Designing a minibinder for an Asgard Roadblock/LAMTOR2 protein

This site posed two chemical problems: covering a greasy helical face, and satisfying the backbone hydrogen bonds of a neighbouring strand edge flanked by charged side chains. The target was a Roadblock/LAMTOR2 domain-containing protein from the Asgard group.

Target sequence: MAVTLVARVQLTTMEPTVLYPIDGGDEQRIAMLAGIVQIVSTALERTDDAEKANMHFMKSERGVIGYSKKGSSVIICEGDSESETSDALKAVLDSKNGSSTDISKKIDKIIQQRGKEIGDLWK

Starting 94-residue minibinder: NEGYLLGYLYTRLIETFSDKIKDEEYANDFKSFLGRILLSVEKVDDEIIERMAKSMAEKHGFSEEEFELLKDSSIQIVRILRDNGIKIEQRSRN

All structures and binding outcomes described here were computed rather than measured.

In the starting model, the binder's helices laid Leu6, Tyr10, Leu38, Ile77, Ile80 and Leu81 against the target helix bearing Met32, Ile36, Ile39 and Thr42. The binder's tail ran alongside the target strand, with Lys87, Arg91 and Arg93 making backbone hydrogen bonds to target Lys59, Phe57 and Met55. Each trial was compared with the current lead, initially this starting design.

Trial 1. I80H raised predicted affinity and was carried forward. In the binder's fourth helix, histidine rested against target Met32, as isoleucine had. Binder Gly3 gained a backbone hydrogen bond to that methionine, while binder Ile88 lost contact with target Val40. A flat ring can sit well against methionine's sulfur, which may have helped.

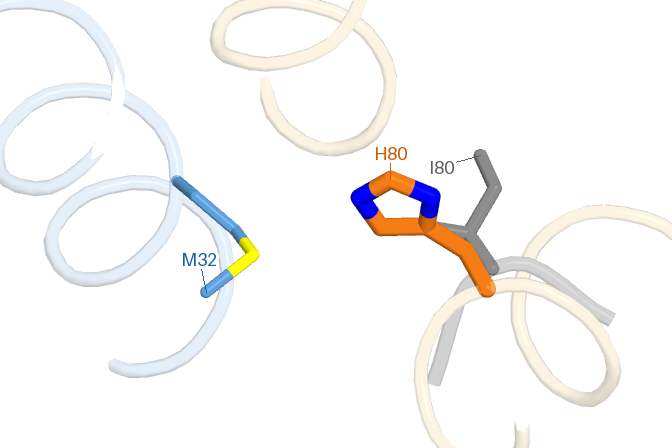
I80H beside target Met32, with the old side chain gray, the new one orange and the target residue blue. In every panel, a dashed line is a polar contact in that particular model; only those that persist from model to model count as bonds in the text.

Trial 2. With Y4V, predicted affinity was lower, and the edit was dropped. Tyrosine in the binder's first helix had covered target Ala31, which the shorter valine hardly reached. Binder Gly3 and His80 also lost their contacts with target Met32, and binder Leu6 left target Ile39. New links from binder Lys31 to target Thr42 and Glu45 apparently did not compensate.

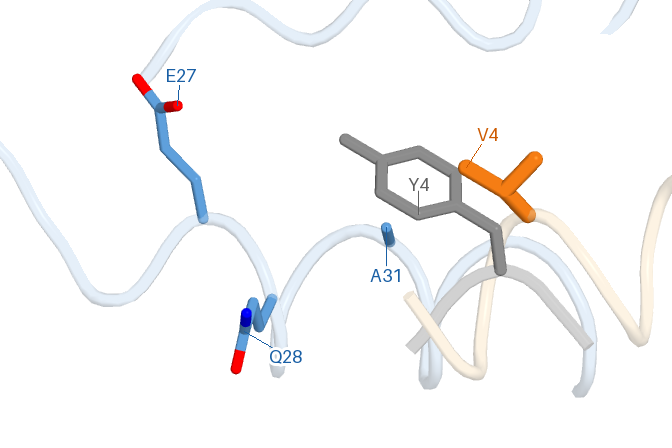
Y4V with target Glu27, Gln28 and Ala31.

Trial 3. G3S+Y4I lowered predicted affinity, leaving the current lead in place. Binder Ser3 lay against target Ala31 and Met32 but lacked glycine's backbone hydrogen bond, and binder Ile4 found no lasting partner. The edits were not separated, although this result and the preceding one suggested that branched aliphatic side chains could not match tyrosine's reach.

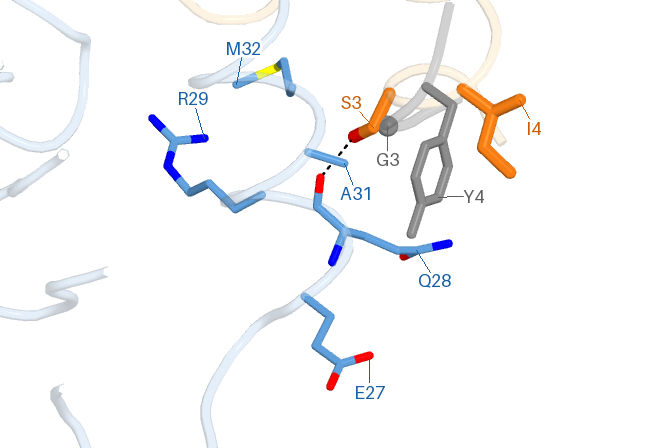
G3S+Y4I near target Glu27, Gln28, Arg29, Ala31 and Met32.

Trial 4. Predicted affinity was much lower with I86W, which was discarded. Isoleucine, in the loop after the binder's fourth helix, had touched target Ile36 and Ser60. Tryptophan added target Met32, Leu33 and Ile65, plus a hydrogen bond to Glu61, while binder His80 lost its contact with target Met32. The large ring may have disturbed its neighbours, but the contacts alone did not explain so steep a fall.

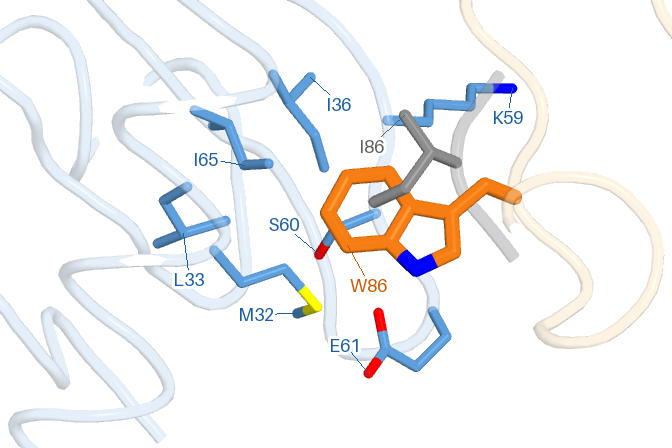
I86W among target Met32, Leu33, Ile36, Ser60, Glu61 and Ile65.

Trial 5. L81V gave lower predicted affinity and was not kept. Leucine had extended from the binder's fourth helix onto target Ile36, whereas valine only grazed it. Valine is one carbon shorter and less comfortable in helices, and either property could have outweighed the contacts gained elsewhere with target Val40 and Thr42.

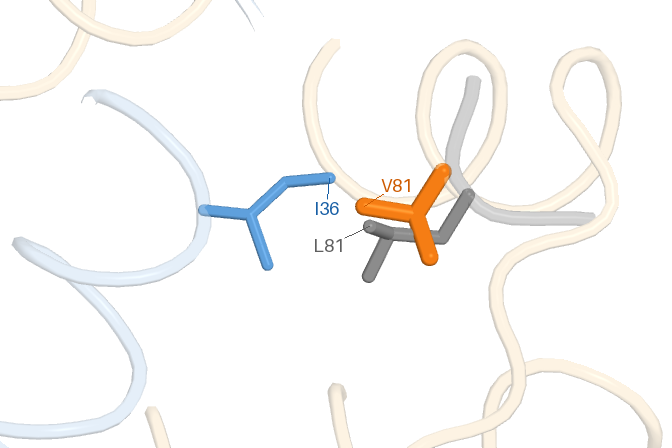
L81V opposite target Ile36.

Trial 6. L6Y+Y10W+R91K+R93E sent predicted affinity far lower and was rejected. No reliable binding arrangement emerged, so the new contacts were unknown. Previously, binder Leu6 and Tyr10 had both met target Ile39, and both arginines had formed salt bridges with target Glu82. Crowding at the helix and repulsion between glutamates were plausible causes, but no single edit could be blamed.

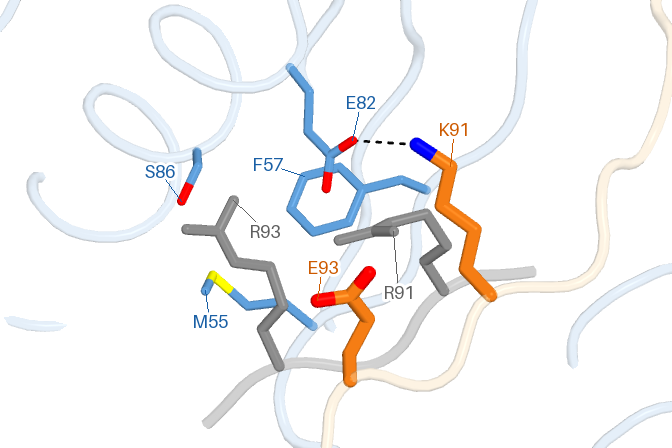
R91K+R93E with target Met55, Phe57, Glu82 and Ser86.

Trial 7. G7S+V44I yielded higher predicted affinity, and both edits joined the current lead. Glycine in the binder's first helix had only brushed target Gly35 and Gln38, while serine reached target Met14. Binder loop position 44 had no stable target contact before or after. The added packing may have outweighed a lost salt bridge between binder Glu89 and target Lys59, though neither edit was tested alone.

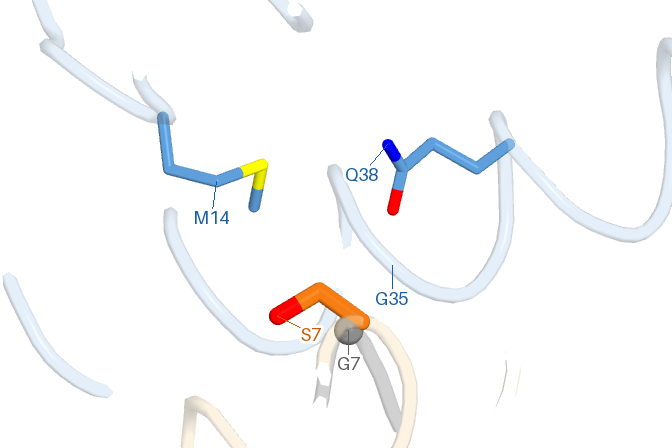
G7S near target Met14, Gly35 and Gln38.

Trial 8. Predicted affinity rose with N1S+L6M+Y10H+R93H, and all four edits were retained. The binder's first residue still skimmed target Gln28, and Met6 covered target Gly35, Ile36 and Ile39 as leucine had. Binder His10 preserved tyrosine's hydrogen bond to target Thr42 and added one to the backbone of target Gln38. Binder His93 kept the strand pairing but replaced the salt bridge to target Glu82 with a hydrogen bond. Binder Leu34 also met target Ala43. A closer fit along the helix was one possible explanation for the group's gain.

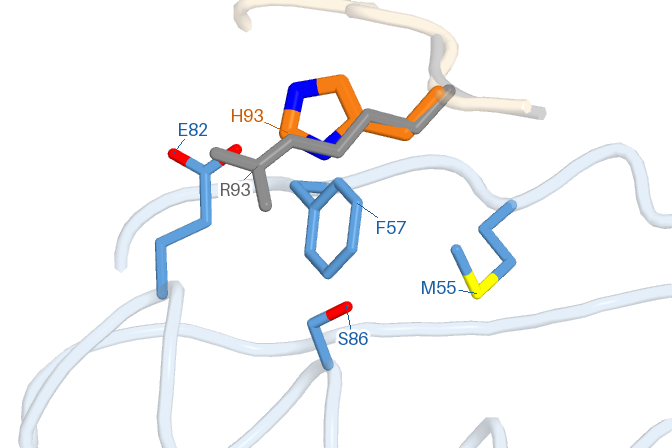
R93H alongside target Met55, Phe57, Glu82 and Ser86.

Trial 9. S7G+L38Y made predicted affinity much lower and was set aside. The binder could no longer be placed with confidence. The edits removed the serine that had touched target Met14 and enlarged a second-helix residue seated on target Ile39 and Val40. Since earlier designs had docked with glycine at position 7, the bulky, partly polar tyrosine seemed the likelier cause.

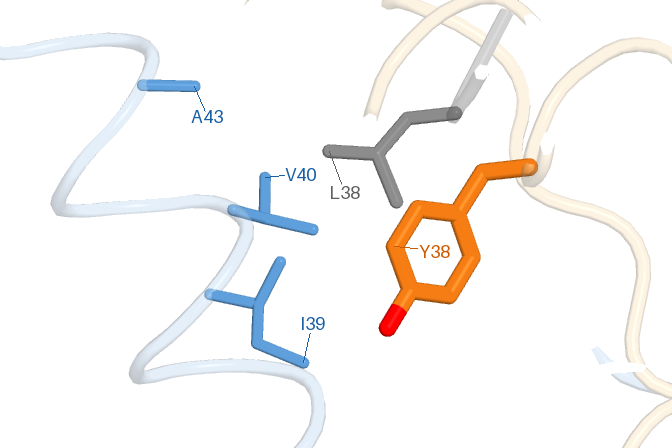
L38Y facing target Ile39, Val40 and Ala43.

Trial 10. G3A left predicted affinity essentially unchanged, so the current lead kept glycine. Alanine preserved the backbone hydrogen bond to target Met32 and added contact with target Gln28. The start of the binder's first helix apparently had room for a methyl group but gained little from it.

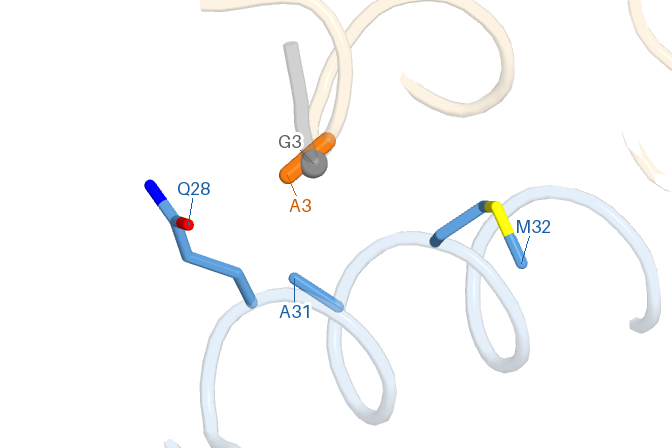
G3A beside target Gln28, Ala31 and Met32.

Trial 11. For G3N+M6V+S7Y+I86F, predicted affinity was lower, and none was adopted. Binder Asn3 added contact with target Gln28, binder Val6 kept methionine's partners, and binder Tyr7 added target Gln38. Phenylalanine spread beyond target Ser60 onto Met32, Leu33, Ile36 and Ile65. However, binder His10 lost both its hydrogen bonds to the target, suggesting that the extra packing came with a shifted first helix.

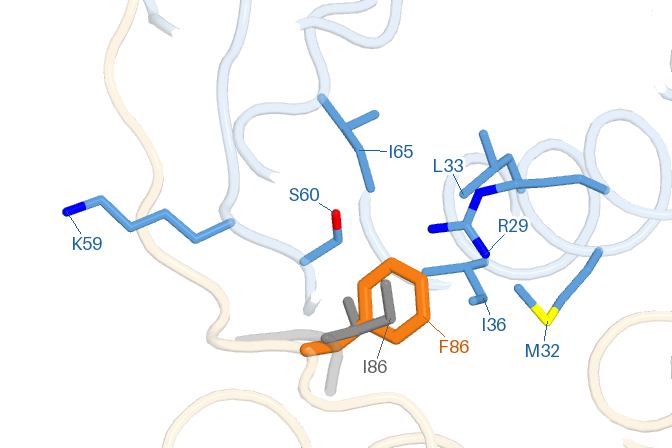
I86F among target Met32, Leu33, Ile36, Ser60 and Ile65.

Trial 12. I14L+L81Q sharply lowered predicted affinity and was dropped. The modelled complex was too uncertain to interpret. Binder Ile14 had made only glancing contact with target Thr42, whereas binder Leu81 had sat on target Ile36. Placing a polar amide against that hydrocarbon was probably costly, although the first-helix edit could also have contributed.

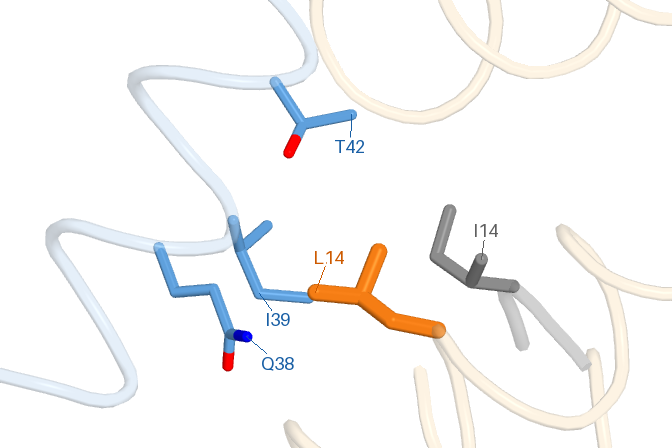
I14L near target Gln38, Ile39 and Thr42.

Trial 13. Predicted affinity fell steeply with S1I+I88F, so the current lead stood. The binder's first residue lost its faint contact with target Gln28. In the tail loop, phenylalanine kept isoleucine's partners, target Val40 and Met58, and added Ile36, while binder His93 stopped packing against target Glu82. The ring may have been too large for the space between helix and strand, though these modest changes did not establish a cause.

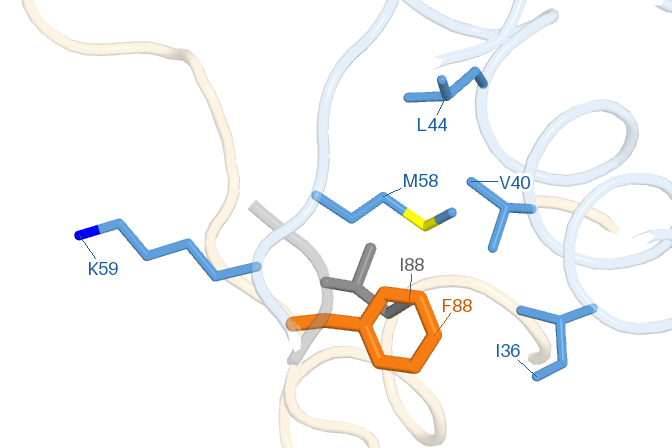
I88F with target Ile36, Val40, Leu44, Met58 and Lys59.

Trial 14. G3A+K87T produced about the same predicted affinity and was not carried forward. Alanine again reached target Gln28, and threonine maintained the binder loop's backbone hydrogen bond to target Lys59. Because that bond used main-chain atoms, the side chain probably mattered little. Binder Ser92 lost its hydrogen bond to target His56 without an evident net cost.

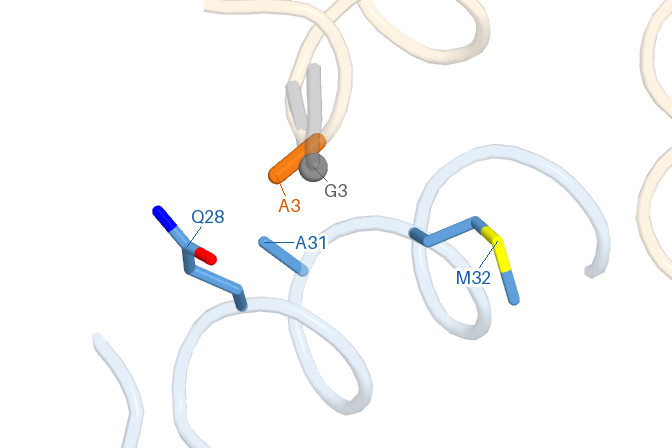
G3A with target Gln28, Ala31 and Met32.

Trial 15. G3M+I86E resulted in lower predicted affinity and was discarded. Binder Met3 retained the backbone bond and added target Gln28 and Ala31. Binder Glu86 traded contact with target Ser60 for a salt bridge to target Arg29 and packing against Ile36, while binder Ile88 left target Met58. Holding a charge beside a greasy surface may have cost more than the salt bridge returned.

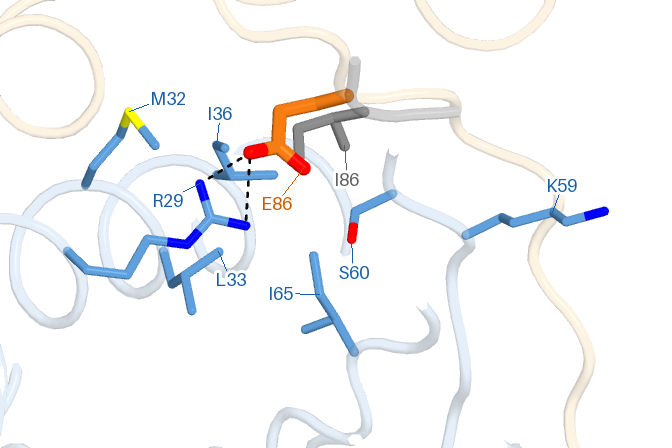
I86E near target Arg29, Met32, Leu33, Ile36 and Ser60.

Trial 16. Predicted affinity held roughly level with Q90D+H93N, and the current lead remained. Binder Gln90 had touched target Leu44 and hydrogen-bonded to Tyr67, and binder His93 had engaged target Met55, Phe57 and Glu82. Neither replacement held a persistent contact. Those losses did not explain the level result, though they hinted that these tail interactions were dispensable.

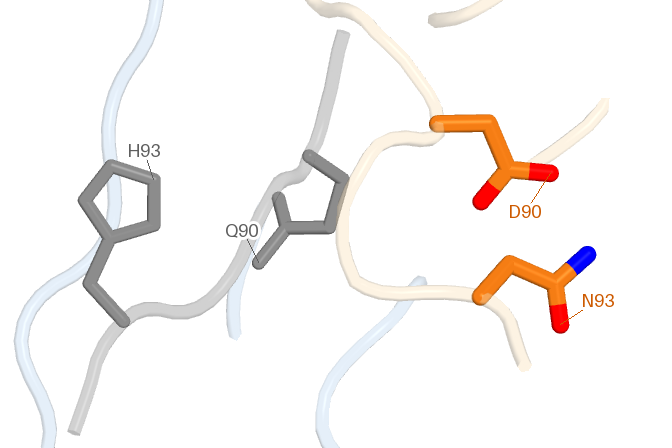
Q90D+H93N, with the old binder laid onto the new pose and no target residue close enough to draw.

Trial 17. With G3T+F30T+I88F+H93A, predicted affinity was far lower, and the set was rejected. Binder Thr3 touched target Gln28 but lost the bond to Met32, and binder position 30 lost its slight contact with target Thr42. Binder Ala93 made only backbone bonds. Binder Phe88 still met target Val40 and Met58, but binder Leu38 left target Ile39. I88F had now accompanied two large drops, making it suspect without isolating it.

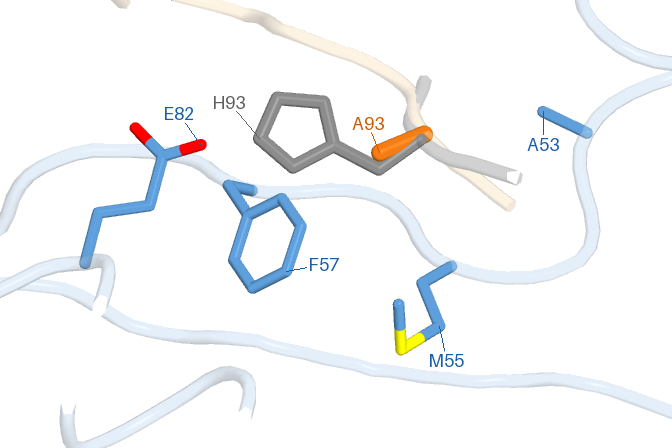
H93A alongside target Ala53, Met55, Phe57 and Glu82.

Trial 18. K31M+I86L lowered predicted affinity and was not retained. In the binder's second helix, lysine's hydrogen bond to the backbone of target Glu45 gave way to methionine resting on target Thr42. Leucine touched target Ser60 just as isoleucine had, and binder His93 lost its packing against target Glu82. Either the missing hydrogen bond or altered branching in the loop could have been responsible.

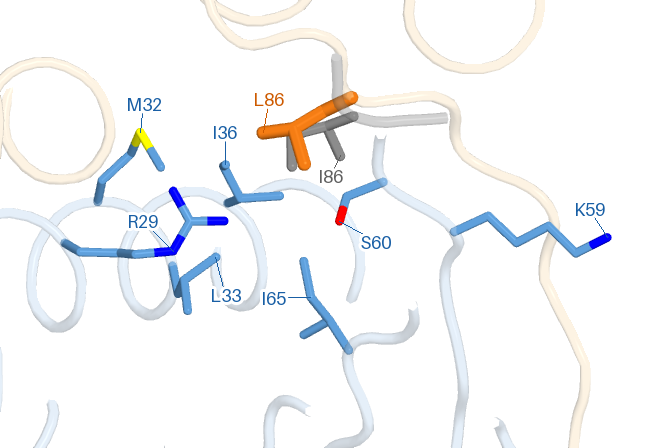
I86L among target Met32, Leu33, Ile36, Ser60 and Ile65.

The best design overall came from trial 8 and carried N1S+L6M+G7S+Y10H+V44I+I80H+R93H. Its predicted affinity was much higher than that of the starting design, and its interface was modelled confidently.

Final sequence: SEGYLMSYLHTRLIETFSDKIKDEEYANDFKSFLGRILLSVEKIDDEIIERMAKSMAEKHGFSEEEFELLKDSSIQIVRHLRDNGIKIEQRSHN

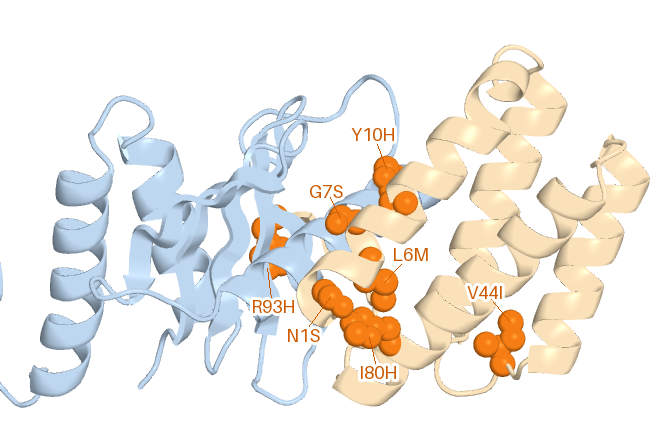
The final complex, with the target pale blue, the binder pale orange and side chains that differ from the start shown as orange spheres.

Against this target, the predictions favored a moderately sized hydrophobic core: binder Met6, Leu38, Ile77, Leu81 and Ile88 over target Ile36, Ile39, Val40 and Met58. Single edits supported tyrosine over valine at binder position 4, histidine over isoleucine at 80, leucine over valine at 81 and isoleucine over tryptophan at 86. A small serine at 7 and a hydrogen-bonding histidine at 10 were favored as parts of combined edits. Along the target strand, the best model paired backbones through binder positions 87, 91 and 93, with binder Arg91 forming a salt bridge to target Glu82. Some substitutions at binder positions 87, 90 and 93 were tolerated, as was alanine at 3.

The predictions disfavored designs that shortened binder Leu81 or made it polar, put aromatic rings at 38 or 88, or replaced Ile86, although much of that evidence came from combined edits. They favored keeping the hydrophobic core and its surrounding hydrogen bonds intact over enlarging side chains simply to touch more of the target.